A lone tryptophan lies among the leucine, valine, methionine and alanines of a largely helical surface on the toxin component of a Streptomyces Fic family toxin-antitoxin system. This surface was the target of a nanobody that was mutated in rounds, each variant being compared with the incumbent, the best design up to that point. All structures and effects on binding reported here were computed, not measured.

Target sequence: MDLHIDEAWILQVAELAGASDPAVDDYSVPIAACARHRGELLGERVCDGPYARAAALVHTLGRCRWLERSNLAVAAATGVMYLEASGISVKPTHDDAAALRDLLLDSTCTAAKIRELLRTWPTTT

Starting nanobody: QVQLVESGGGLVQAEGSLRLSCLVSGDVFSRALLGWYRQAPGKQREFVARIIIFDIIQYADSVRGRFTISKDNSKKTLYLQMGSLQPEDTAVYYCRLLLYRTYWGQGTQVTVSS

Folding the sequences together gives this model.
């Protein structure tokens, strides 16, 4: 199912996941995240599937500083919440969250790398 | 369809205790972020307590040490144990659930008399 979220949803996640209710420094970033999340090119979806859509949100929100604090935590929370709302149950450990933080801080970070990392979260083989 | 039903409010004297419950319909309880908010007459709704990702619990400074949030996944119920109640705690208390969107309950009145 194609779950579509909006800027209000992102701001609600930031309120719930951010330390001490961080102020928004740049409202354009959640707008851009939603545009990317829903994006089409030549009539085709750019982000196909729930992991690609979650990764696009996480990439935009985690790589653009838009909150006074907690940007990486909010980006991670957005990814978790999007997957859960899409029907994908995930219970990432603190190590999983640290891996995402490290990827987001890495100069080679891409949405594709985030997507592949998120795909490892539902399984504990 | 997601619905939230609060209960357990009422009139209590200062220093008293109440336990609020929020029953969640639908198969969404274990996946959502959950919290309690309150609104006193003429004031904006304010955060009280919440359970967020990784089951981290957060409290507003005004209630820390007096209120305890908990949940029971098998009963699909969120709880707020309120102790050492003061007249300033008088408000309508709302349960909040965030998953596809924010859902609110209808609220339950808590009145603390001096």
């Amino acid at each position: 199912m194609d779950l579509h979220i909006d800027e209000a949803w992102i701001l609600q996640v930031a309120e719930l996941a951010g330390a001490s209710d961080p102020a928004v420094d740049d409202y354009s970033v959640p707008i851009a995240a939603c545009a990317r999340h829903r994006g089409e090119l030549l009539g085709e979806r750019v982000c196909d599937g729930p992991y690609a859509r979650a990764a696009a949100l996480v990439h935009t929100l985690g790589r653009c500083r838009w909150l006074e604090r907690s940007n990486l935590a909010v980006a991670a929370a957005t990814g978790v919440m999007y997957l859960e709302a899409s029907g994908i149950s995930v219970k990432p450990t603190h190590d999983d969250a640290a891996a995402l933080r490290d990827l987001l801080l890495d100069s080679t970070c891409t949405a594709a790398k985030i997507r592949e990392l998120l795909r490892t979260w539902p399984t504990t083989t | 369809q997601v619905q939230l039903v609060e209960s357990g409010g009422g009139l209590v004297q200062a220093e008293g205790s109440l336990r609020l419950s929020c029953l969640v319909s639908g198969d969404v309880f274990s996946r959502a972020l959950l919290g309690w908010y309150r609104q006193a007459p003429g004031k904006q709704r304010e955060f009280v307590a919440r359970i967020i990702i990784f089951d981290i619990i957060q409290y507003a400074d005004s209630v820390r040490g007096r209120f305890t949030i908990s949940k029971d996944n098998s009963k699909k119920t969120l709880y707020l144990q309120m102790g050492s109640l003061q007249p300033e705690d008088t408000a309508v208390y709302y349960c909040r659930l965030l998953l596809y969107r924010t859902y609110w309950g209808q609220g339950t009145q808590v009145t603390v008399s001096s």

Residues are numbered sequentially along each chain, not by an antibody scheme. The starting design faced the target's W9, Q12, V13, E15 and L16 on one side of the site and its V80, M81, E84 and A85 on the other.

In the first round, the binder carrying R31->W in CDR1 was predicted to bind worse than the starting design. The arginine had rested against the target's E84 and hydrogen-bonded to its backbone. With tryptophan the complex could not be modelled reliably, perhaps because a rigid, uncharged ring was a poor substitute for a flexible cation beside an acidic residue.

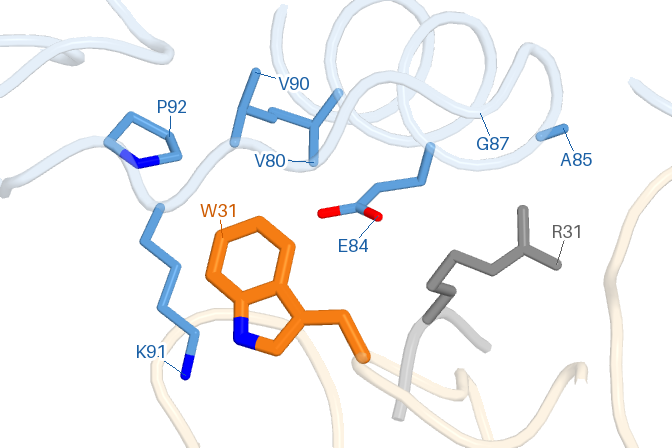
R31->W laid onto the earlier design's pose near target E84, with the old side chain gray, the new one orange and target residues blue. The close-ups each come from a single predicted structure, whose polar contacts are dashed; only those that persist from model to model count as bonds in the text.

The next round paired R50->N in CDR2 with Y100->F in CDR3, and the predicted consequence for binding was a gain. R50 had formed a salt bridge with the target's D21, bonded to the backbone of E15 and touched L16. The shorter asparagine instead hydrogen-bonded to the L16 backbone, and the binder's I52 came to lie on target A17. F100 kept the tyrosine's contact with target A85. Neither mutation could be credited alone, and both entered the new incumbent.

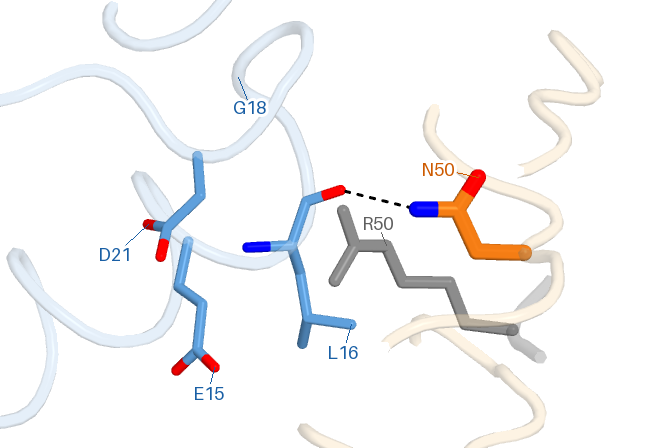
R50->N with target E15, L16, G18 and D21.

The L33->S variant was expected to bind far worse. This CDR1 leucine had spanned the target's L16 and M81, linking the two sides of the site. Serine yielded no dependable model, presumably because a small polar group could not cover those hydrophobic side chains.

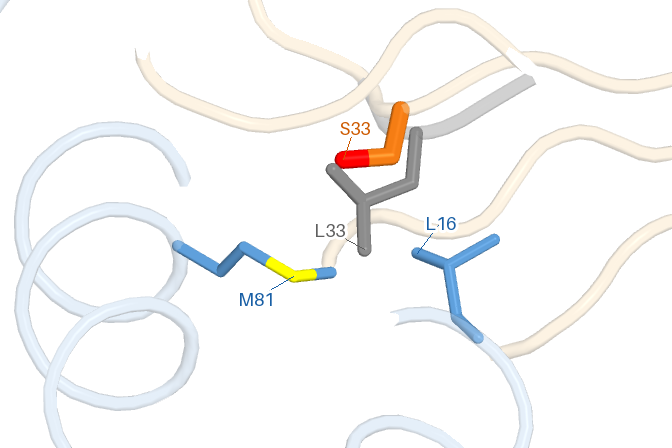
L33->S with target L16 and M81.

Carrying F54->L in CDR2, the binder was predicted to bind better and became the incumbent. Phenylalanine had lain against the target's P92 and A97, whereas leucine kept P92 and exchanged A97 for T93 and H94. The smaller side chain may have followed this junction of loop and helix more closely.

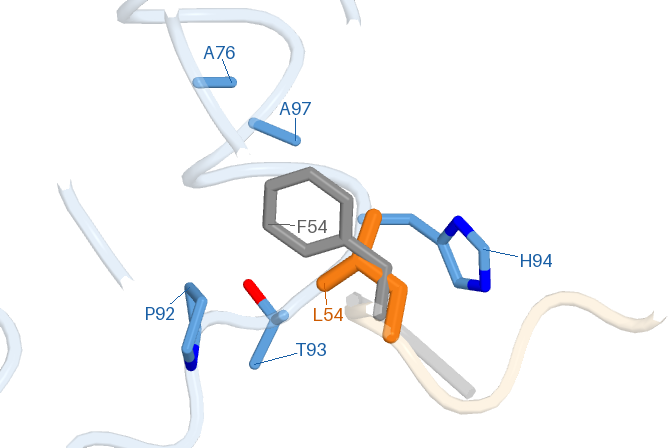
F54->L with target A76, P92, T93, H94 and A97.

For L98->F in CDR3, the computed result was a large gain. The ring preserved the leucine's contacts with the target's Q12, V13 and L16 and also reached W9, while the binder's Q58 acquired a hydrogen bond to the L16 backbone. A broad aromatic face probably covered this patch more completely. The incumbent now held N50, L54, F98 and F100.

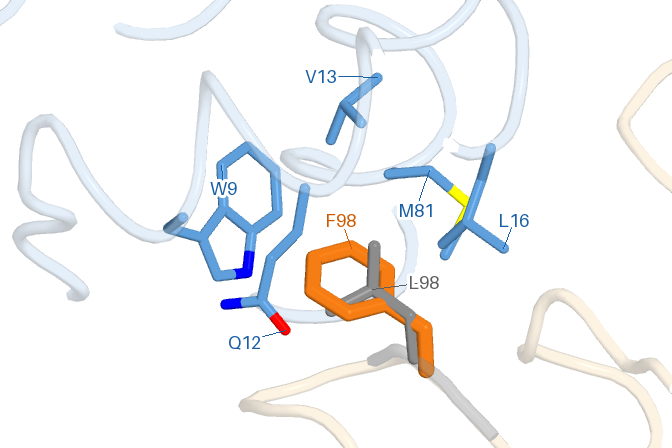
L98->F with target W9, Q12, V13, L16 and M81.

The R31->N variant was expected to bind far worse than this incumbent. Asparagine touched the target's V80 and E84 and hydrogen-bonded to E84 and the backbone of V90. Contacts shifted elsewhere, however: the binder's R96 lost its salt bridge to target E15, and F100 left target A85. The new local bonds may have come at the expense of the wider fit.

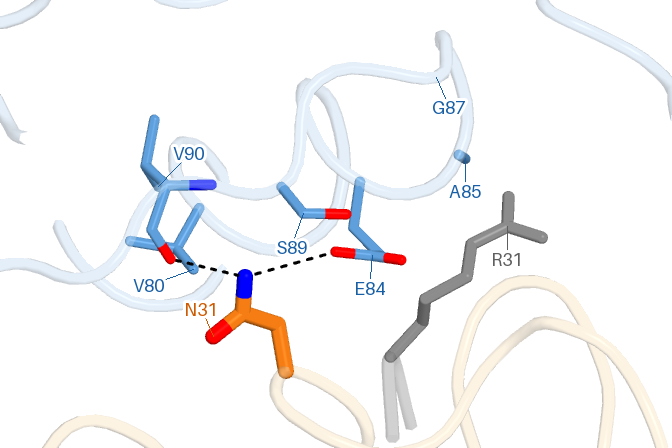
R31->N with target V80, E84 and V90 among the surrounding residues.

With T102->V in CDR3, the binder was predicted to bind far more weakly. Valine resembles threonine in shape but lacks its hydroxyl, so a hydrogen bond to the target's Q12 became simple packing. Although the binder's R96 took up a bond to Q12, its N50, I52 and I53 lost contacts with target L16, A17 and A76, respectively. The hydroxyl appeared to help position the whole binder.

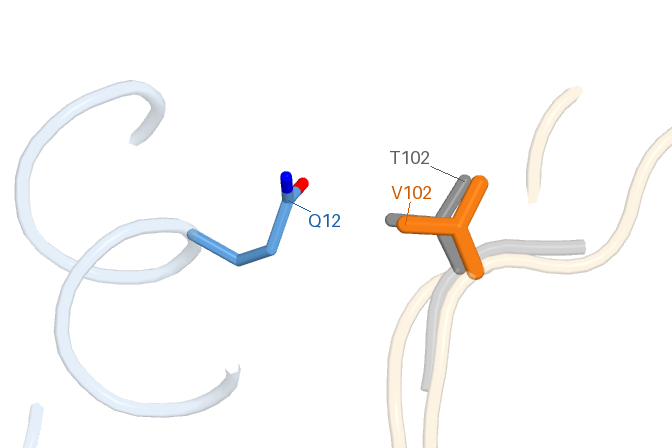
T102->V with target Q12.

Combining I53->M in CDR2 with F100->V produced a loss in predicted binding. I53 had covered the target's A76, A77 and V80, and methionine traded A76 for M81. Valine still touched target A85, and the binder's R96 gained a bond to target Q12. Either the shifted packing or the smaller residue at 100 could have been responsible.

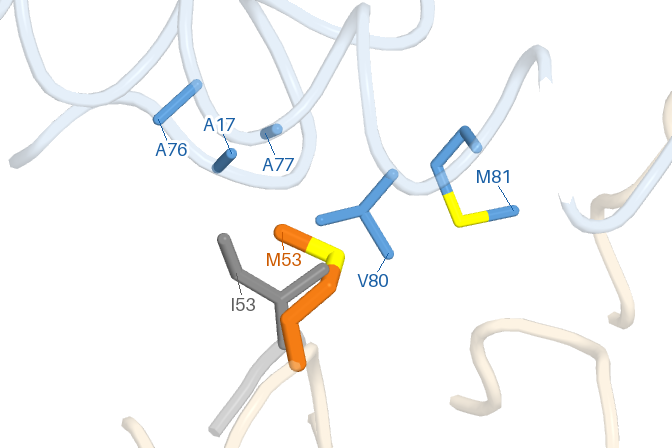
I53->M with target A17, A76, A77, V80 and M81.

The F98->I variant was computed to bind far worse. Where the ring had covered the target's W9, Q12, V13 and L16, isoleucine gave no trustworthy arrangement of the complex. Since leucine had been accommodated earlier, hydrophobicity alone seemed insufficient, and branching next to the backbone may have been unsuitable.

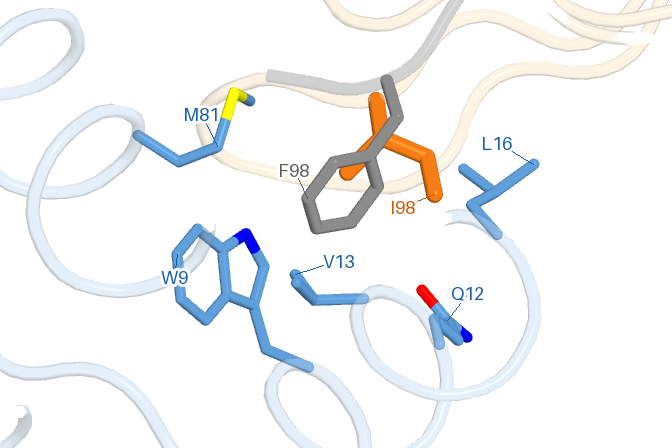
F98->I with target W9, Q12, V13, L16 and M81.

Carrying R96->N in CDR3, the binder was predicted to bind worse. Arginine had paired with the target's E15 and lain along L16, whereas asparagine made no persistent contact with the target. It probably lacked both the reach and the charge required.

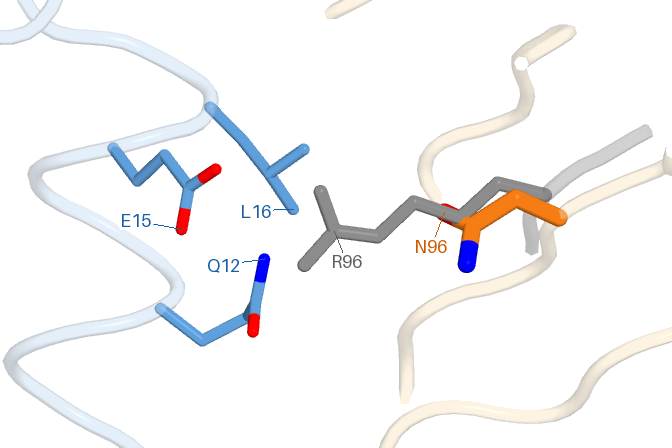
R96->N with target Q12, E15 and L16.

When F98->M and L99->K were introduced together, the modelled consequence was a large loss. Methionine retained the target's W9, Q12 and V13 but exchanged L16 for M81. Lysine formed a salt bridge with target E84, yet the leucine's contact with A85 and its backbone hydrogen bond to W9 disappeared, as did the bond from the binder's Q58 to target L16. Neither the charge pair nor new packing by the framework residues Y37 and F47 compensated, and the two mutations' effects could not be separated.

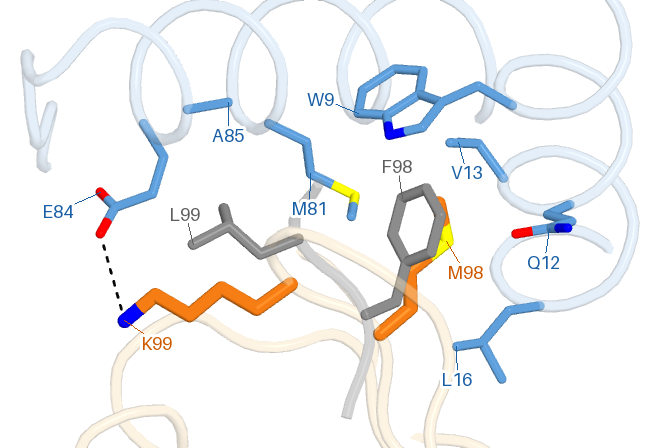
F98->M and L99->K with target W9, Q12, V13, L16, M81, E84 and A85.

The L99->A variant was expected to bind far worse, and its placement on the target was uncertain. Alanine could in principle have made the same backbone bond to the target's W9. This suggested that the leucine side chain, resting on target E84 and A85, helped to seat CDR3.

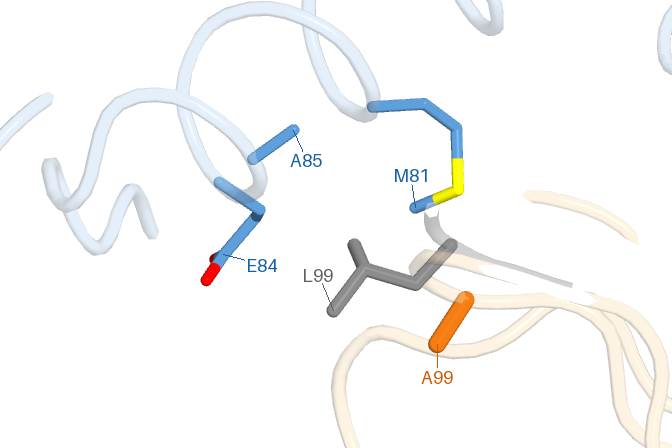
L99->A with target M81, E84 and A85.

With L33->V, the binder was predicted to bind less well than the incumbent. Valine still touched the target's L16 and M81, and the binder's I53 and F98 also met M81, but its N50, I53 and L54 lost contacts with target L16, A76 and H94, respectively. The shorter side chain may have made the binder settle differently.

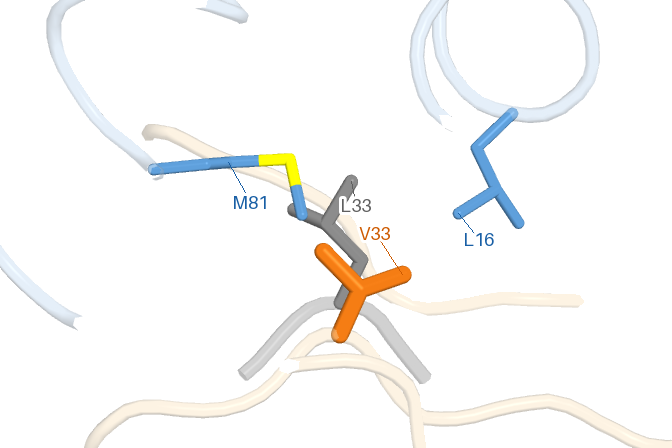
L33->V with target L16 and M81.

The computed effect of L33->H was a large loss, with no reliable model of the complex. Histidine offered bulk, but its flat, polar ring was probably ill suited to the space between the target's L16 and M81. Taken with serine and valine, this pointed to a need for both aliphatic character and sufficient length.

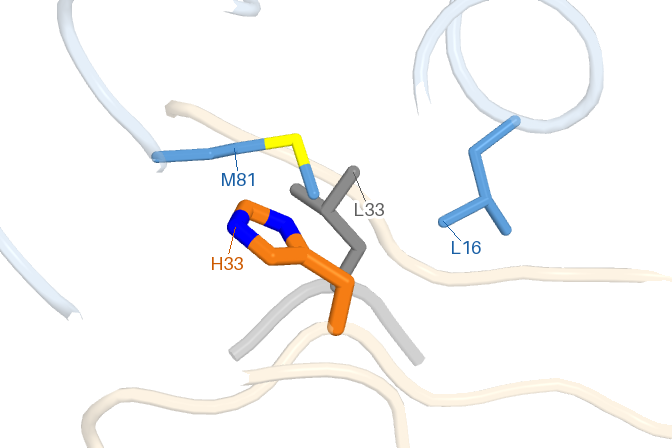
L33->H with target L16 and M81.

The F98->N variant was predicted to bind far worse and could not be placed with confidence. A small amide presumably could not replace the nonpolar surface that phenylalanine had presented to the target's W9, V13 and L16.

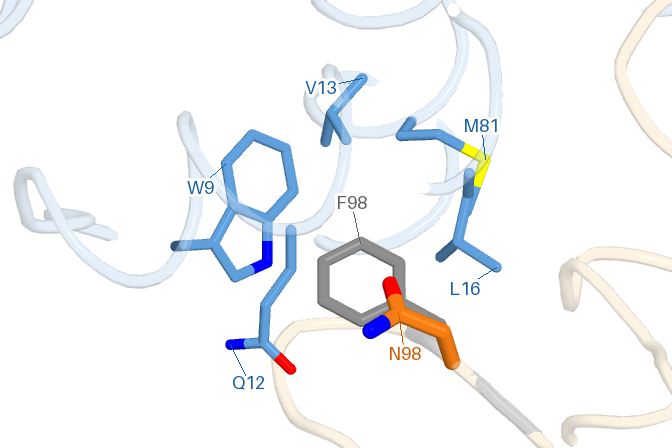
F98->N laid onto the earlier design's pose, with target W9, Q12, V13, L16 and M81.

Carrying R31->S, the binder was expected to bind far more weakly. Serine touched and hydrogen-bonded to the target's E84, but the arginine's bond to that residue's backbone was gone. As with asparagine, the binder's F98 and L99 gained contact with target M81 while L54 moved from target H94 to A97. Both short replacements thus seemed to disturb the fit in a similar way.

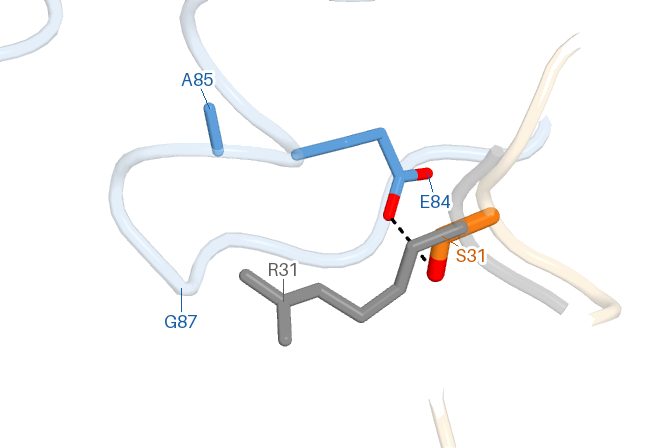
R31->S with target E84, A85 and G87.

Pairing I53->M with Q58->M led to a loss in predicted binding. M53 again exchanged the target's A76 for M81, and M58 touched target A17 in place of the glutamine's hydrogen bond to the L16 backbone. Both variants containing M53 had fallen short, but it was never tested alone, and the missing bond was an equally plausible cause here.

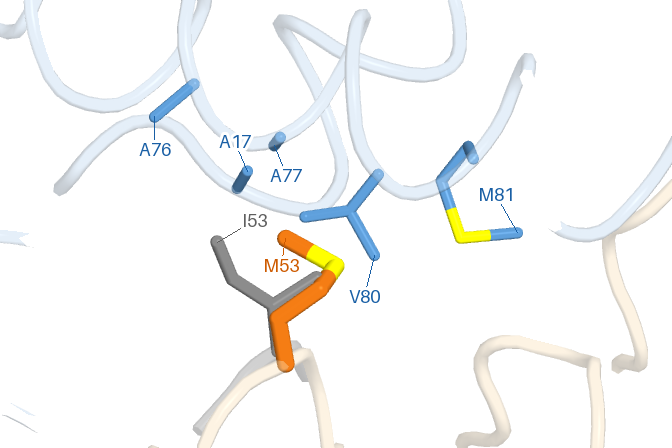
I53->M with target A17, A76, A77, V80 and M81.

The best design overall carried R50->N, F54->L, L98->F and Y100->F. It was predicted to bind far better than the starting nanobody, and its interface was modelled with confidence.

Final nanobody: QVQLVESGGGLVQAEGSLRLSCLVSGDVFSRALLGWYRQAPGKQREFVANIIILDIIQYADSVRGRFTISKDNSKKTLYLQMGSLQPEDTAVYYCRLFLFRTYWGQGTQVTVSS

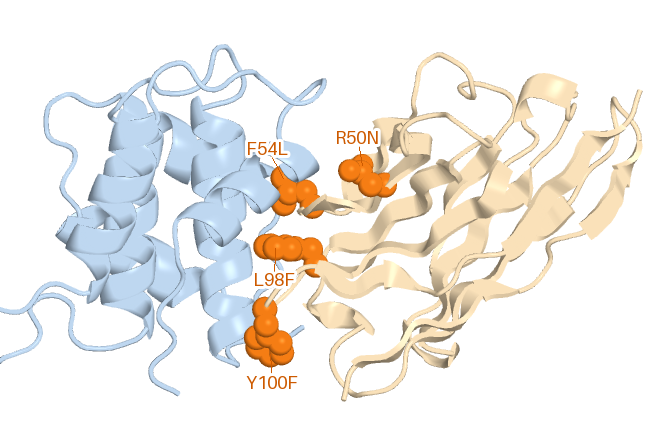
The final complex, with the target pale blue, the binder pale orange and side chains that differ from the start as orange spheres.

Overall, the predictions favored a closely fitted hydrophobic center in the binder: an aromatic ring at 98 over the target's W9, V13 and L16, leucine at 33 between target L16 and M81, and leucine at 99 against target E84 and A85. Around it they favored arginines at 31 and 96, facing target E84 and E15, a hydroxyl at 102 for target Q12, and leucine over phenylalanine at 54 beside target P92. Support for the binder's N50, I53, Q58 and F100 was less direct, as these positions changed only in pairs. The changes to avoid were smaller or more polar residues in the center, isoleucine at 98, and loss of the flanking arginines or the hydroxyl. A new hydrogen bond or salt bridge did not by itself raise predicted affinity when established contacts were lost elsewhere.